The binder covers an exposed strand and a neighbouring patch of helices on its target, Replication initiator A N-terminal domain-containing protein. It is a mixed surface, with aromatic and aliphatic side chains lying among polar and charged ones.

Target sequence: MLQLEVINISEYLTTQTPLPPFLPYPRFLLELDLSQTAKMTYVLLLDRATLSQKNLWIDERGFVFVIFTICSLAEQLGRSTVSVSSALKELDAAGLIERRRTRFSSPNHIFVKIPNVE

Starting minibinder, 89 residues: FNFGFRLPYDDFYIPVNDPEFARFMRKEVKKLKKELKKRGKKSFSEKEVEELQADFLEEQAKRNGLDGNEEARKLLIKLLVNLILFFAD

Modelled complex:
């Protein structure tokens, strides 16, 4: 998906199809010692989190979570599932996400964190 | 392109659906890959990319009106270097 070629949309656009023309890249990522796959994974998670805010996908603590499978992340990033799993571990270790297992067989909920501005 | 600065979040906008952006990035990634092969290397550091692609990076700073704003210029260059490295992988 985030490859240097024209992105082909495989389905017709409808009123329910989002058209995100741009991805926000938080400036603080530029200073972090993370792999490029990890940085771009965070960008995708943050972008998805705006949809979760709109849909009120909130846990019992009031925190917004996203649902994003490793397979879907890998497809959009043009990376292997191993690379994406490693990137998620990097983000978790950096304190930028928290993963919470829900019910068995369900995708994990991913909580996107923003660093303190101090 | 307009990569945009927006306070207080200081976000950059990556135009993922812009064919012109894709063409520019592909050209720069191809140059980098050619240089990797020439030198027998697997990857470049951010500093090495910055040096190897200085003309491109300075041209983008000019096109975005950042000549007179050194802090904004450095941030744009750093962003472009990170994007080049991501796409070259």
């Amino acid at each position: 998906m985030l490859q240097l070629e024209v992105i082909n949309i495989s389905e017709y656009l409808t009123t329910q199809t989002p058209l995100p023309p741009f991805l926000p890249y938080p400036r603080f990522l530029l200073e972090l010692d993370l792999s490029q796959t990890a940085k771009m994974t965070y960008v995708l998670l943050l972008d998805r989190a705006t949809l979760s805010q709109k849909n009120l996908w909130i846990d019992e603590r009031g925190f917004v979570f996203v649902i994003f499978t490793i397979c879907s992340l890998a497809e959009q990033l043009g990376r292997s599932t191993v690379s994406v799993s490693s990137a998620l571990k990097e983000l978790d270790a950096a304190g930028l996400i928290e993963r919470r297992r829900t019910r068995f067989s369900s995708p994990n909920h991913i909580f996107v964190k923003i660093p303190n501005v101090e | 392109f307009n990569f945009g600065f927006r306070l207080p979040y200081d976000d950059f906008y990556i135009p993922v659906n812009d064919p012109e952006f894709a063409r520019f990035m592909r050209k720069e990634v191809k140059k980098l890959k050619k240089e990797l092969k020439k030198r027998g290397k697997k990857s470049f550091s951010e500093k090495e990319v910055e040096e190897l692609q200085a003309d491109f990076l300075e041209e983008q700073a000019k096109r975005n009106g950042l000549d007179g704003n050194e802090e904004a210029r450095k941030l744009l260059i750093k962003l472009l270097v990170n994007l080049i490295l991501f796409f070259a992988d």

All structures and outcomes here are computed, not measured, and real binding may differ. At the start, the binder's second strand pairs with the target strand while its third helix rests against the helical patch. Each round alters the working design, meaning the best binder so far.

We begin with Arg26Phe, in the binder's first helix, where the arginine lies against target Leu4. Carrying it, the binder forms a predicted interaction that matches that of the working design, so the substitution is not kept. The phenylalanine finds no lasting partner, and the binder shifts, losing two backbone hydrogen bonds between the strands. New contacts from its Phe3, Phe5 and Arg6 may compensate.

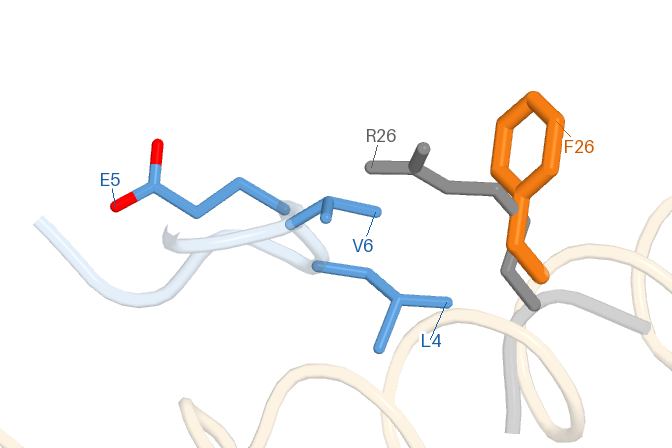
Arg26Phe near target Leu4, Glu5 and Val6, with the old side chain gray, the new one orange and target residues blue. Each close-up shows one of several predicted models, with close polar atoms joined by dashes; a bond that most other predictions lack is treated as absent in the text.

Round two is Arg26Tyr/Phe86His. Arg26 touches target Leu4, while Phe86, in the third helix, sits among target Gln36, Met40, Leu77 and Arg79. The model expects binding to fall sharply and cannot place the binder reliably. Histidine may be too polar for that partly greasy site, though its effect cannot be separated from the tyrosine's.

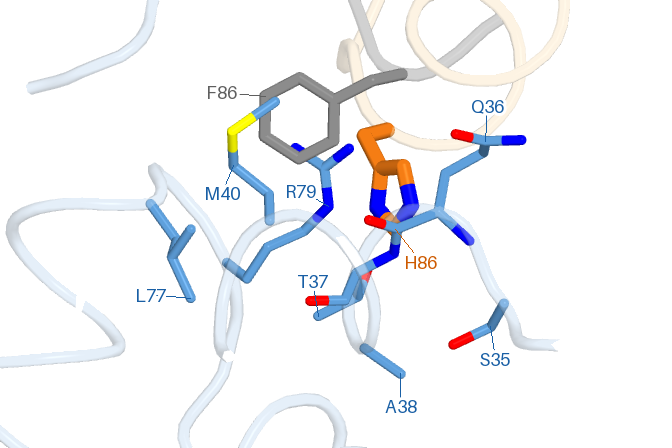
Phe86His laid onto the earlier pose, among target Gln36, Met40, Leu77 and Arg79.

In Ala22Pro/Leu79Met, the first-helix alanine grazes target Leu4 and Glu5, and the third-helix leucine meets target Tyr25 and Leu30. So altered, the binder is predicted to bind less readily. Its proline gains contact with target Leu4 through Val6, but the methionine lets go of Leu30 and the pose shifts. Either a strained helix or poorer packing could be responsible.

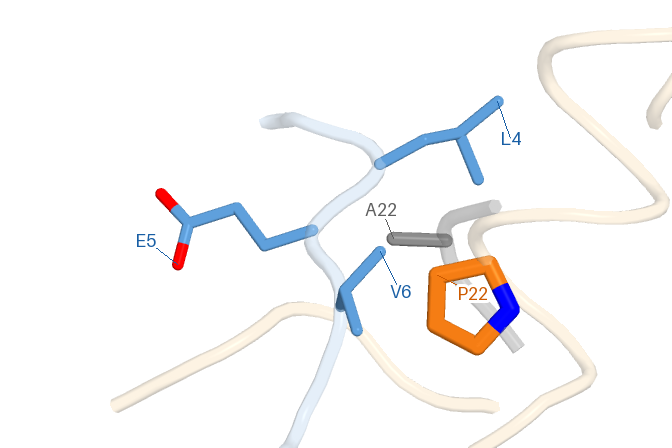
Ala22Pro beside target Leu4, Glu5 and Val6, with the old binder laid onto the new pose.

Phe87Leu shrinks a third-helix side chain that rests on target Leu4. The short version: likely worse binding. The leucine holds no steady contact, and the binder moves, losing the hydrogen bond from its Phe12 to target Tyr25 and the salt bridge from its Asp89 to target Arg79. Leucine probably lacks the ring's reach.

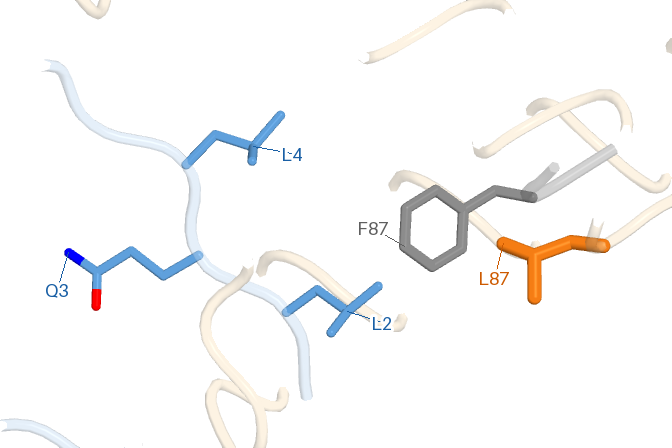
Phe87Leu near target Leu2, Gln3 and Leu4.

Leu75Lys/Leu85Tyr changes two third-helix leucines, which touch target Arg27 and Gln36 respectively. With this pair, the modelled interaction is far weaker than that of the working design. No dependable pose emerges. Repulsion between lysine and Arg27 is plausible, but so is crowding by the tyrosine.

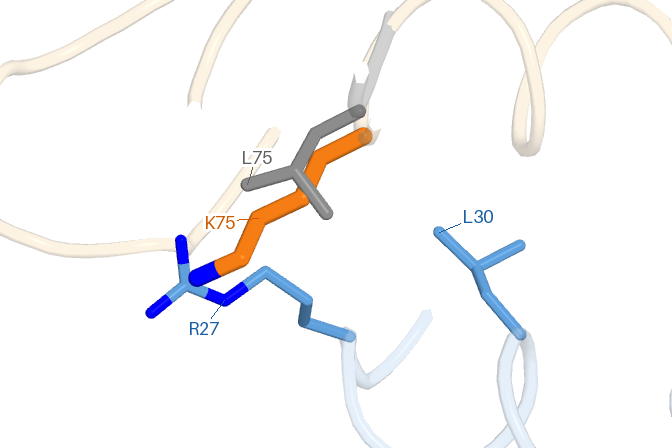
Leu75Lys laid onto the earlier pose, beside target Arg27 and Leu30.

Phe12Gly removes a ring from the binder's second strand. The phenylalanine contacts target Arg27 and Leu30, and its backbone bonds to target Tyr25. The model expects binding to hold, and Phe12 stays. Glycine has no stable contact and the strand pairing loosens, but binder Phe5 and Arg6 find the target. As in round one, a different arrangement seems to cover the loss.

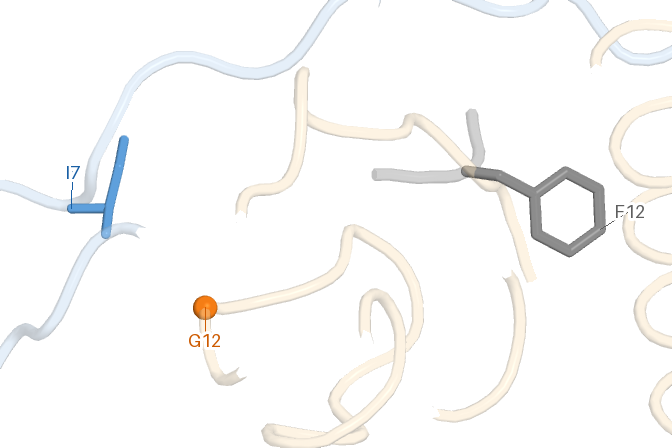
Phe12Gly near target Ile7, with the old binder laid onto the new pose.

Next door, Tyr13Val replaces a ring that leans on target Phe22. The binder is now predicted to bind as before, and the substitution is set aside. Valine still reaches Phe22, suggesting that a smaller, strand-friendly side chain suffices. In the shifted pose, binder Asp11 pairs with target Arg27, while binder Val16 leaves target Leu23.

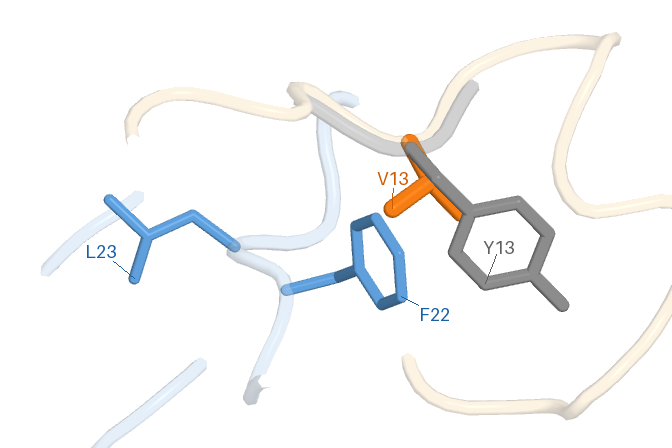
Tyr13Val beside target Phe22 and Leu23.

Ile14Leu alters a strand residue whose backbone bonds to target Leu23 and whose side chain meets target Tyr25. In short, likely no change, so isoleucine remains. The leucine loses steady contact, the strands slip, and binder Arg6 picks up target Phe22. These contacts do not explain why so much rearrangement costs so little.

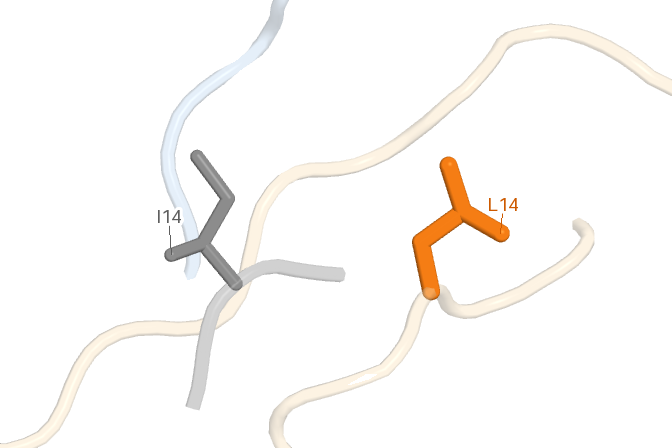
Ile14Leu, with the old binder laid onto the new pose and no target residue close enough to draw.

Asn17Gly lies in the loop after that strand, where asparagine only brushes target Ile7, Pro20 and Pro21. Carrying glycine, the binder forms a stronger predicted interaction, and this becomes the working design. Gly17 makes a backbone hydrogen bond with target Pro21. Glycine's conformational freedom probably lets the loop approach closely enough to extend the pairing.

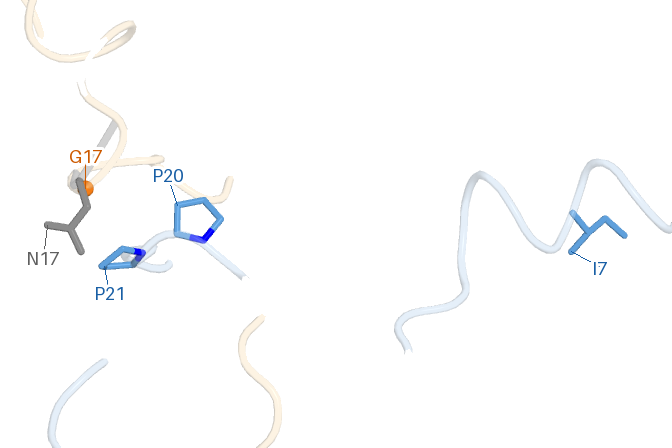
Asn17Gly beside target Ile7, Pro20 and Pro21.

On that background comes Phe3Glu/Phe86Gly. The loop residue Phe3 touches target Lys54, and Phe86 sits among target Gln36, Thr37, Met40, Leu77 and Arg79. Binding is expected to fall steeply, and the binder's position becomes uncertain. Both variants lacking Phe86 fare badly, which hints that the ring is an anchor, although neither changes it alone.

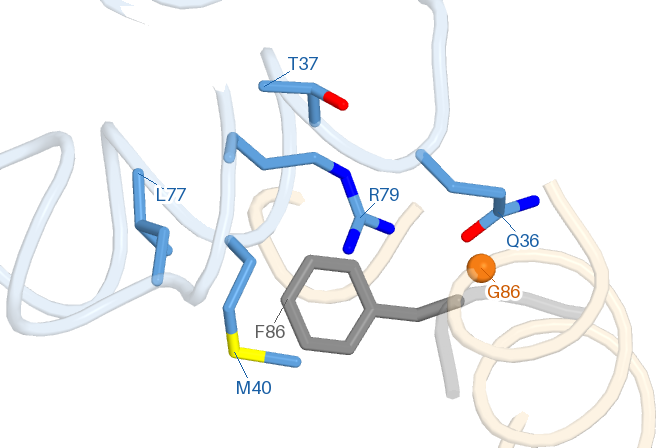
Phe86Gly laid onto the earlier pose, among target Gln36, Thr37, Met40, Leu77 and Arg79.

Asp89Gln neutralizes the side chain of the binder's C-terminal residue, which forms a salt bridge with target Arg79. In the prediction, the binder binds as before, so aspartate stays. Glutamine only skims that region, while binder Glu46 gains a bridge to target Lys39. The terminal charge pair may be worth little, or the new one may replace it.

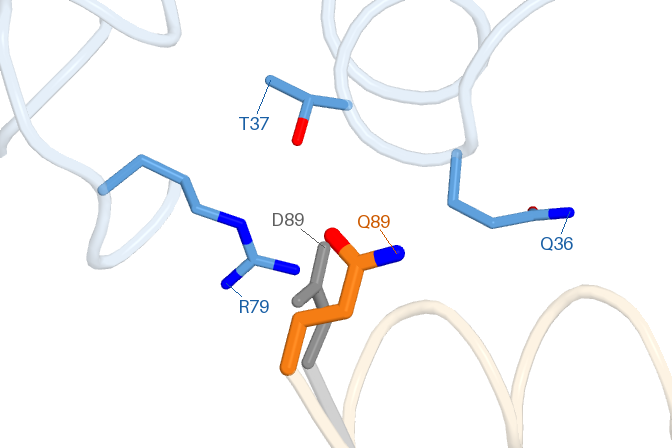
Asp89Gln near target Gln36, Thr37 and Arg79.

Asp11Ile/Glu46Gln removes two acids: one on the strand against target Pro26, and one in the second helix, at the fringe of target Gln36 and Lys39. The short version is likely better binding, and both are carried forward. Ile11 covers target Pro24 and Pro26, while Gln46 stays peripheral. Target Arg27 gains a backbone bond from binder Asp10 and a salt bridge from binder Glu71. Isoleucine should suit the nonpolar proline rings, but the credit belongs to the pair.

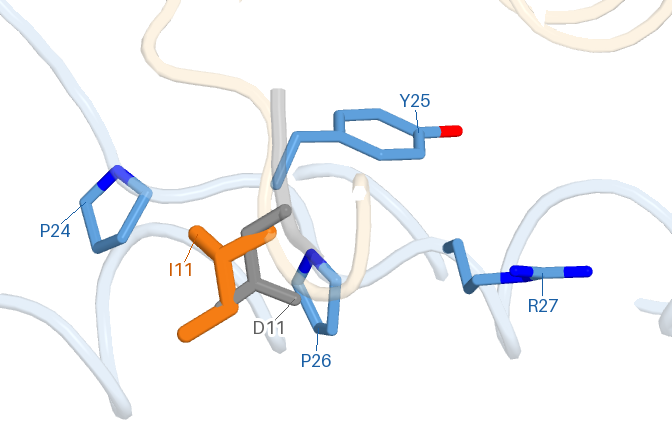
Asp11Ile alongside target Pro24, Tyr25, Pro26 and Arg27.

Asp10Glu/Ile14Glu changes both ends of the binder strand. Their backbones bond to target Arg27 and Leu23 respectively, and Ile14 also touches target Tyr25. The resulting interaction is computed to be far weaker than the working design's. Glu10 forms a salt bridge with Arg27, but its backbone now bonds to Tyr25, and Glu14 merely grazes target Pro21. The strand appears to slip out of register, perhaps to avoid burying a charge at position 14.

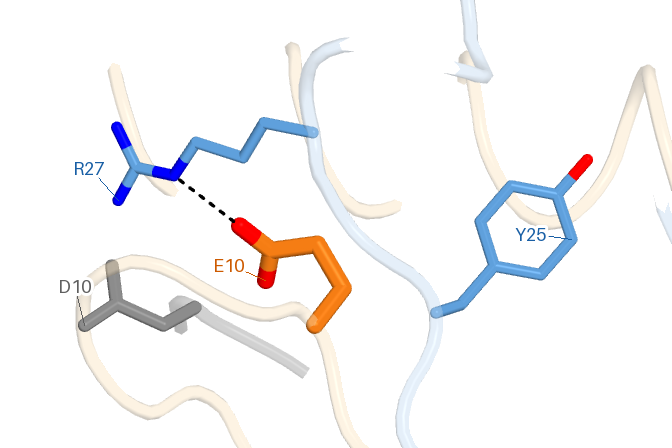
Asp10Glu beside target Tyr25 and Arg27, with the old binder laid onto the new pose.

Val16Tyr enlarges a loop residue that contacts target Leu23 and shares a backbone bond with target Pro21. The model expects binding to rise, and the substitution joins the working design. Tyr16 spans target Leu23 and Met40 and hydrogen bonds to the backbone of target Gln76. As the pose adjusts, binder Ile14 also reaches the Leu23 and Met40 side chains. The tyrosine probably helps by bridging the target's strand and helices.

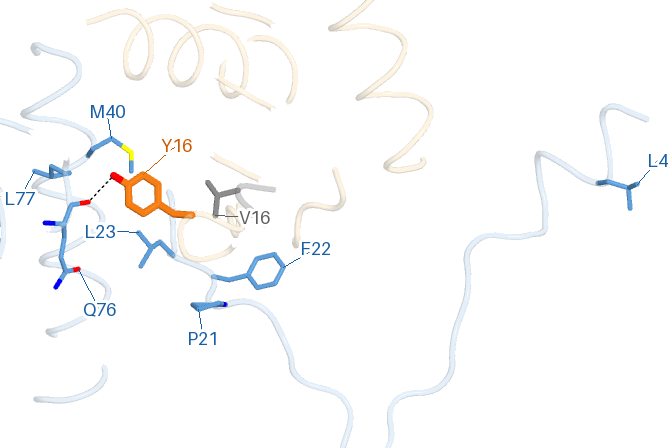
Val16Tyr among target Pro21, Leu23, Met40, Gln76 and Leu77.

Ile14Glu/Leu79Val follows. Ile14 now nestles against target Leu23, Tyr25 and Met40, and Leu79 against target Tyr25 and Leu30. The binder is now predicted to bind much less readily. It adopts a different pose, with Glu14 disengaged and Val79 keeping only Leu30. Glutamate again looks ill suited to this hydrophobic site, though the shorter valine may contribute.

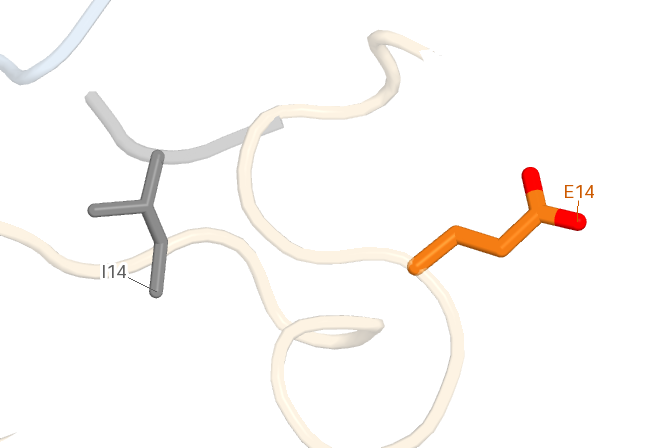
Ile14Glu, with the old binder laid onto the new pose and no target residue near enough to show.

Tyr9Gln sits in the loop before the binder's pairing strand, where tyrosine has only glancing contact with target Arg27. Put briefly, likely worse binding. Glutamine makes no lasting contact, although binder Asp10 gains a salt bridge with Arg27. The contacts do not account for the decline; perhaps the ring supports the binder's own fold.

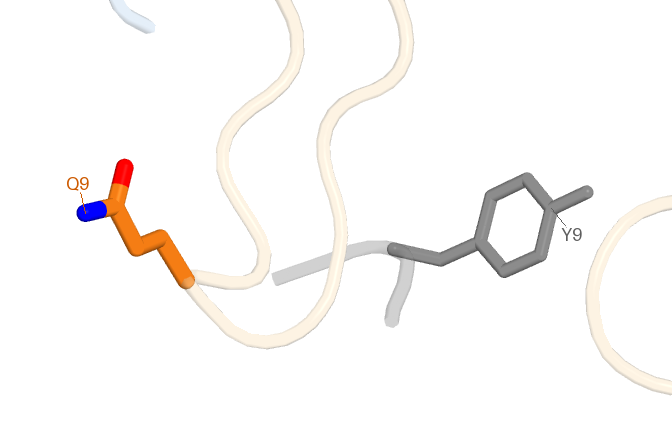
Tyr9Gln, with the old binder laid onto the new pose and no target residue within drawing range.

Pro15Leu/Gln46Leu replaces a loop proline resting on target Phe22 and a glutamine at the edge of target Leu30, Gln36 and Lys39. Carrying both leucines, the binder forms a far weaker predicted interaction than the working design. With no reliable pose, the cause is open: proline may shape the loop, or position 46 may need to stay polar.

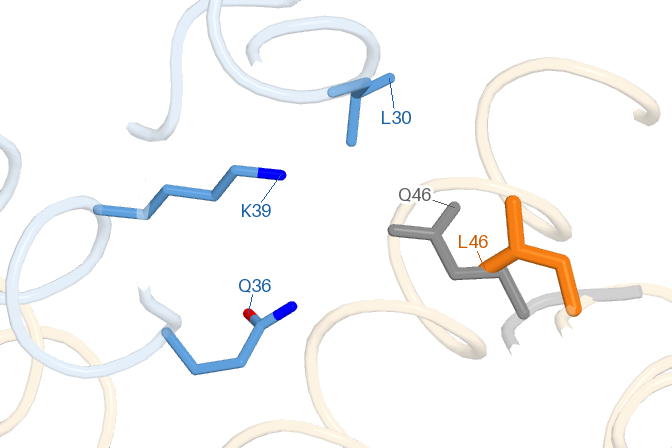
Gln46Leu laid onto the earlier pose, near target Leu30, Gln36 and Lys39.

The best design overall carries Asp11Ile/Val16Tyr/Asn17Gly/Glu46Gln. It is predicted to bind far better than the starting binder, and its interface is modelled with confidence.

Final sequence: FNFGFRLPYDIFYIPYGDPEFARFMRKEVKKLKKELKKRGKKSFSQKEVEELQADFLEEQAKRNGLDGNEEARKLLIKLLVNLILFFAD

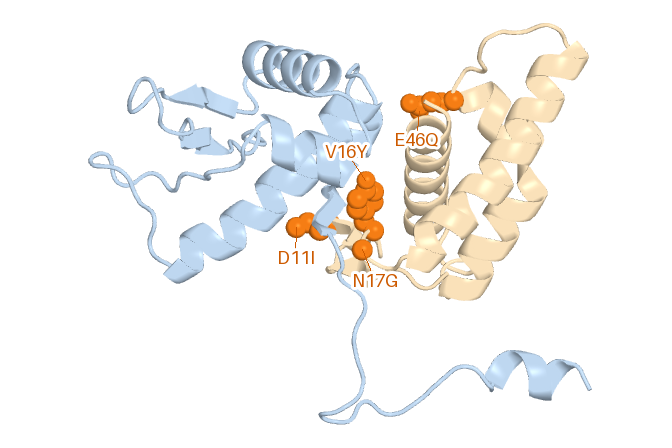
The final complex, with the target pale blue, the binder pale orange and side chains that differ from the start as orange spheres.

For this target, the predictions favor a binder that pairs its backbone along target Pro21 to Arg27, here through binder positions 10, 12, 14 and a glycine at 17. Along that stretch they favor largely nonpolar side chains: Ile11 over the target's prolines, tyrosine or valine at 13 and Pro15 on target Phe22, a hydrophobic residue at 14, and Tyr16 reaching target Met40 and Gln76.

The binder's third helix supplies the other half, with Leu75 on target Arg27, Leu79 on target Tyr25 and Leu30, Asn82 bonding to target Gln36 and Lys39, and Phe86 beside target Met40 and Leu77. Binder Glu71 and Lys78 add salt bridges, while the one from Asp89 appears dispensable. The predictions argue for keeping the binder's Tyr9 and Phe87 rings despite their modest contacts. On the less direct evidence of paired substitutions, they also argue against glutamate at 14, lysine at 75, and replacing Pro15, Leu79 or Phe86.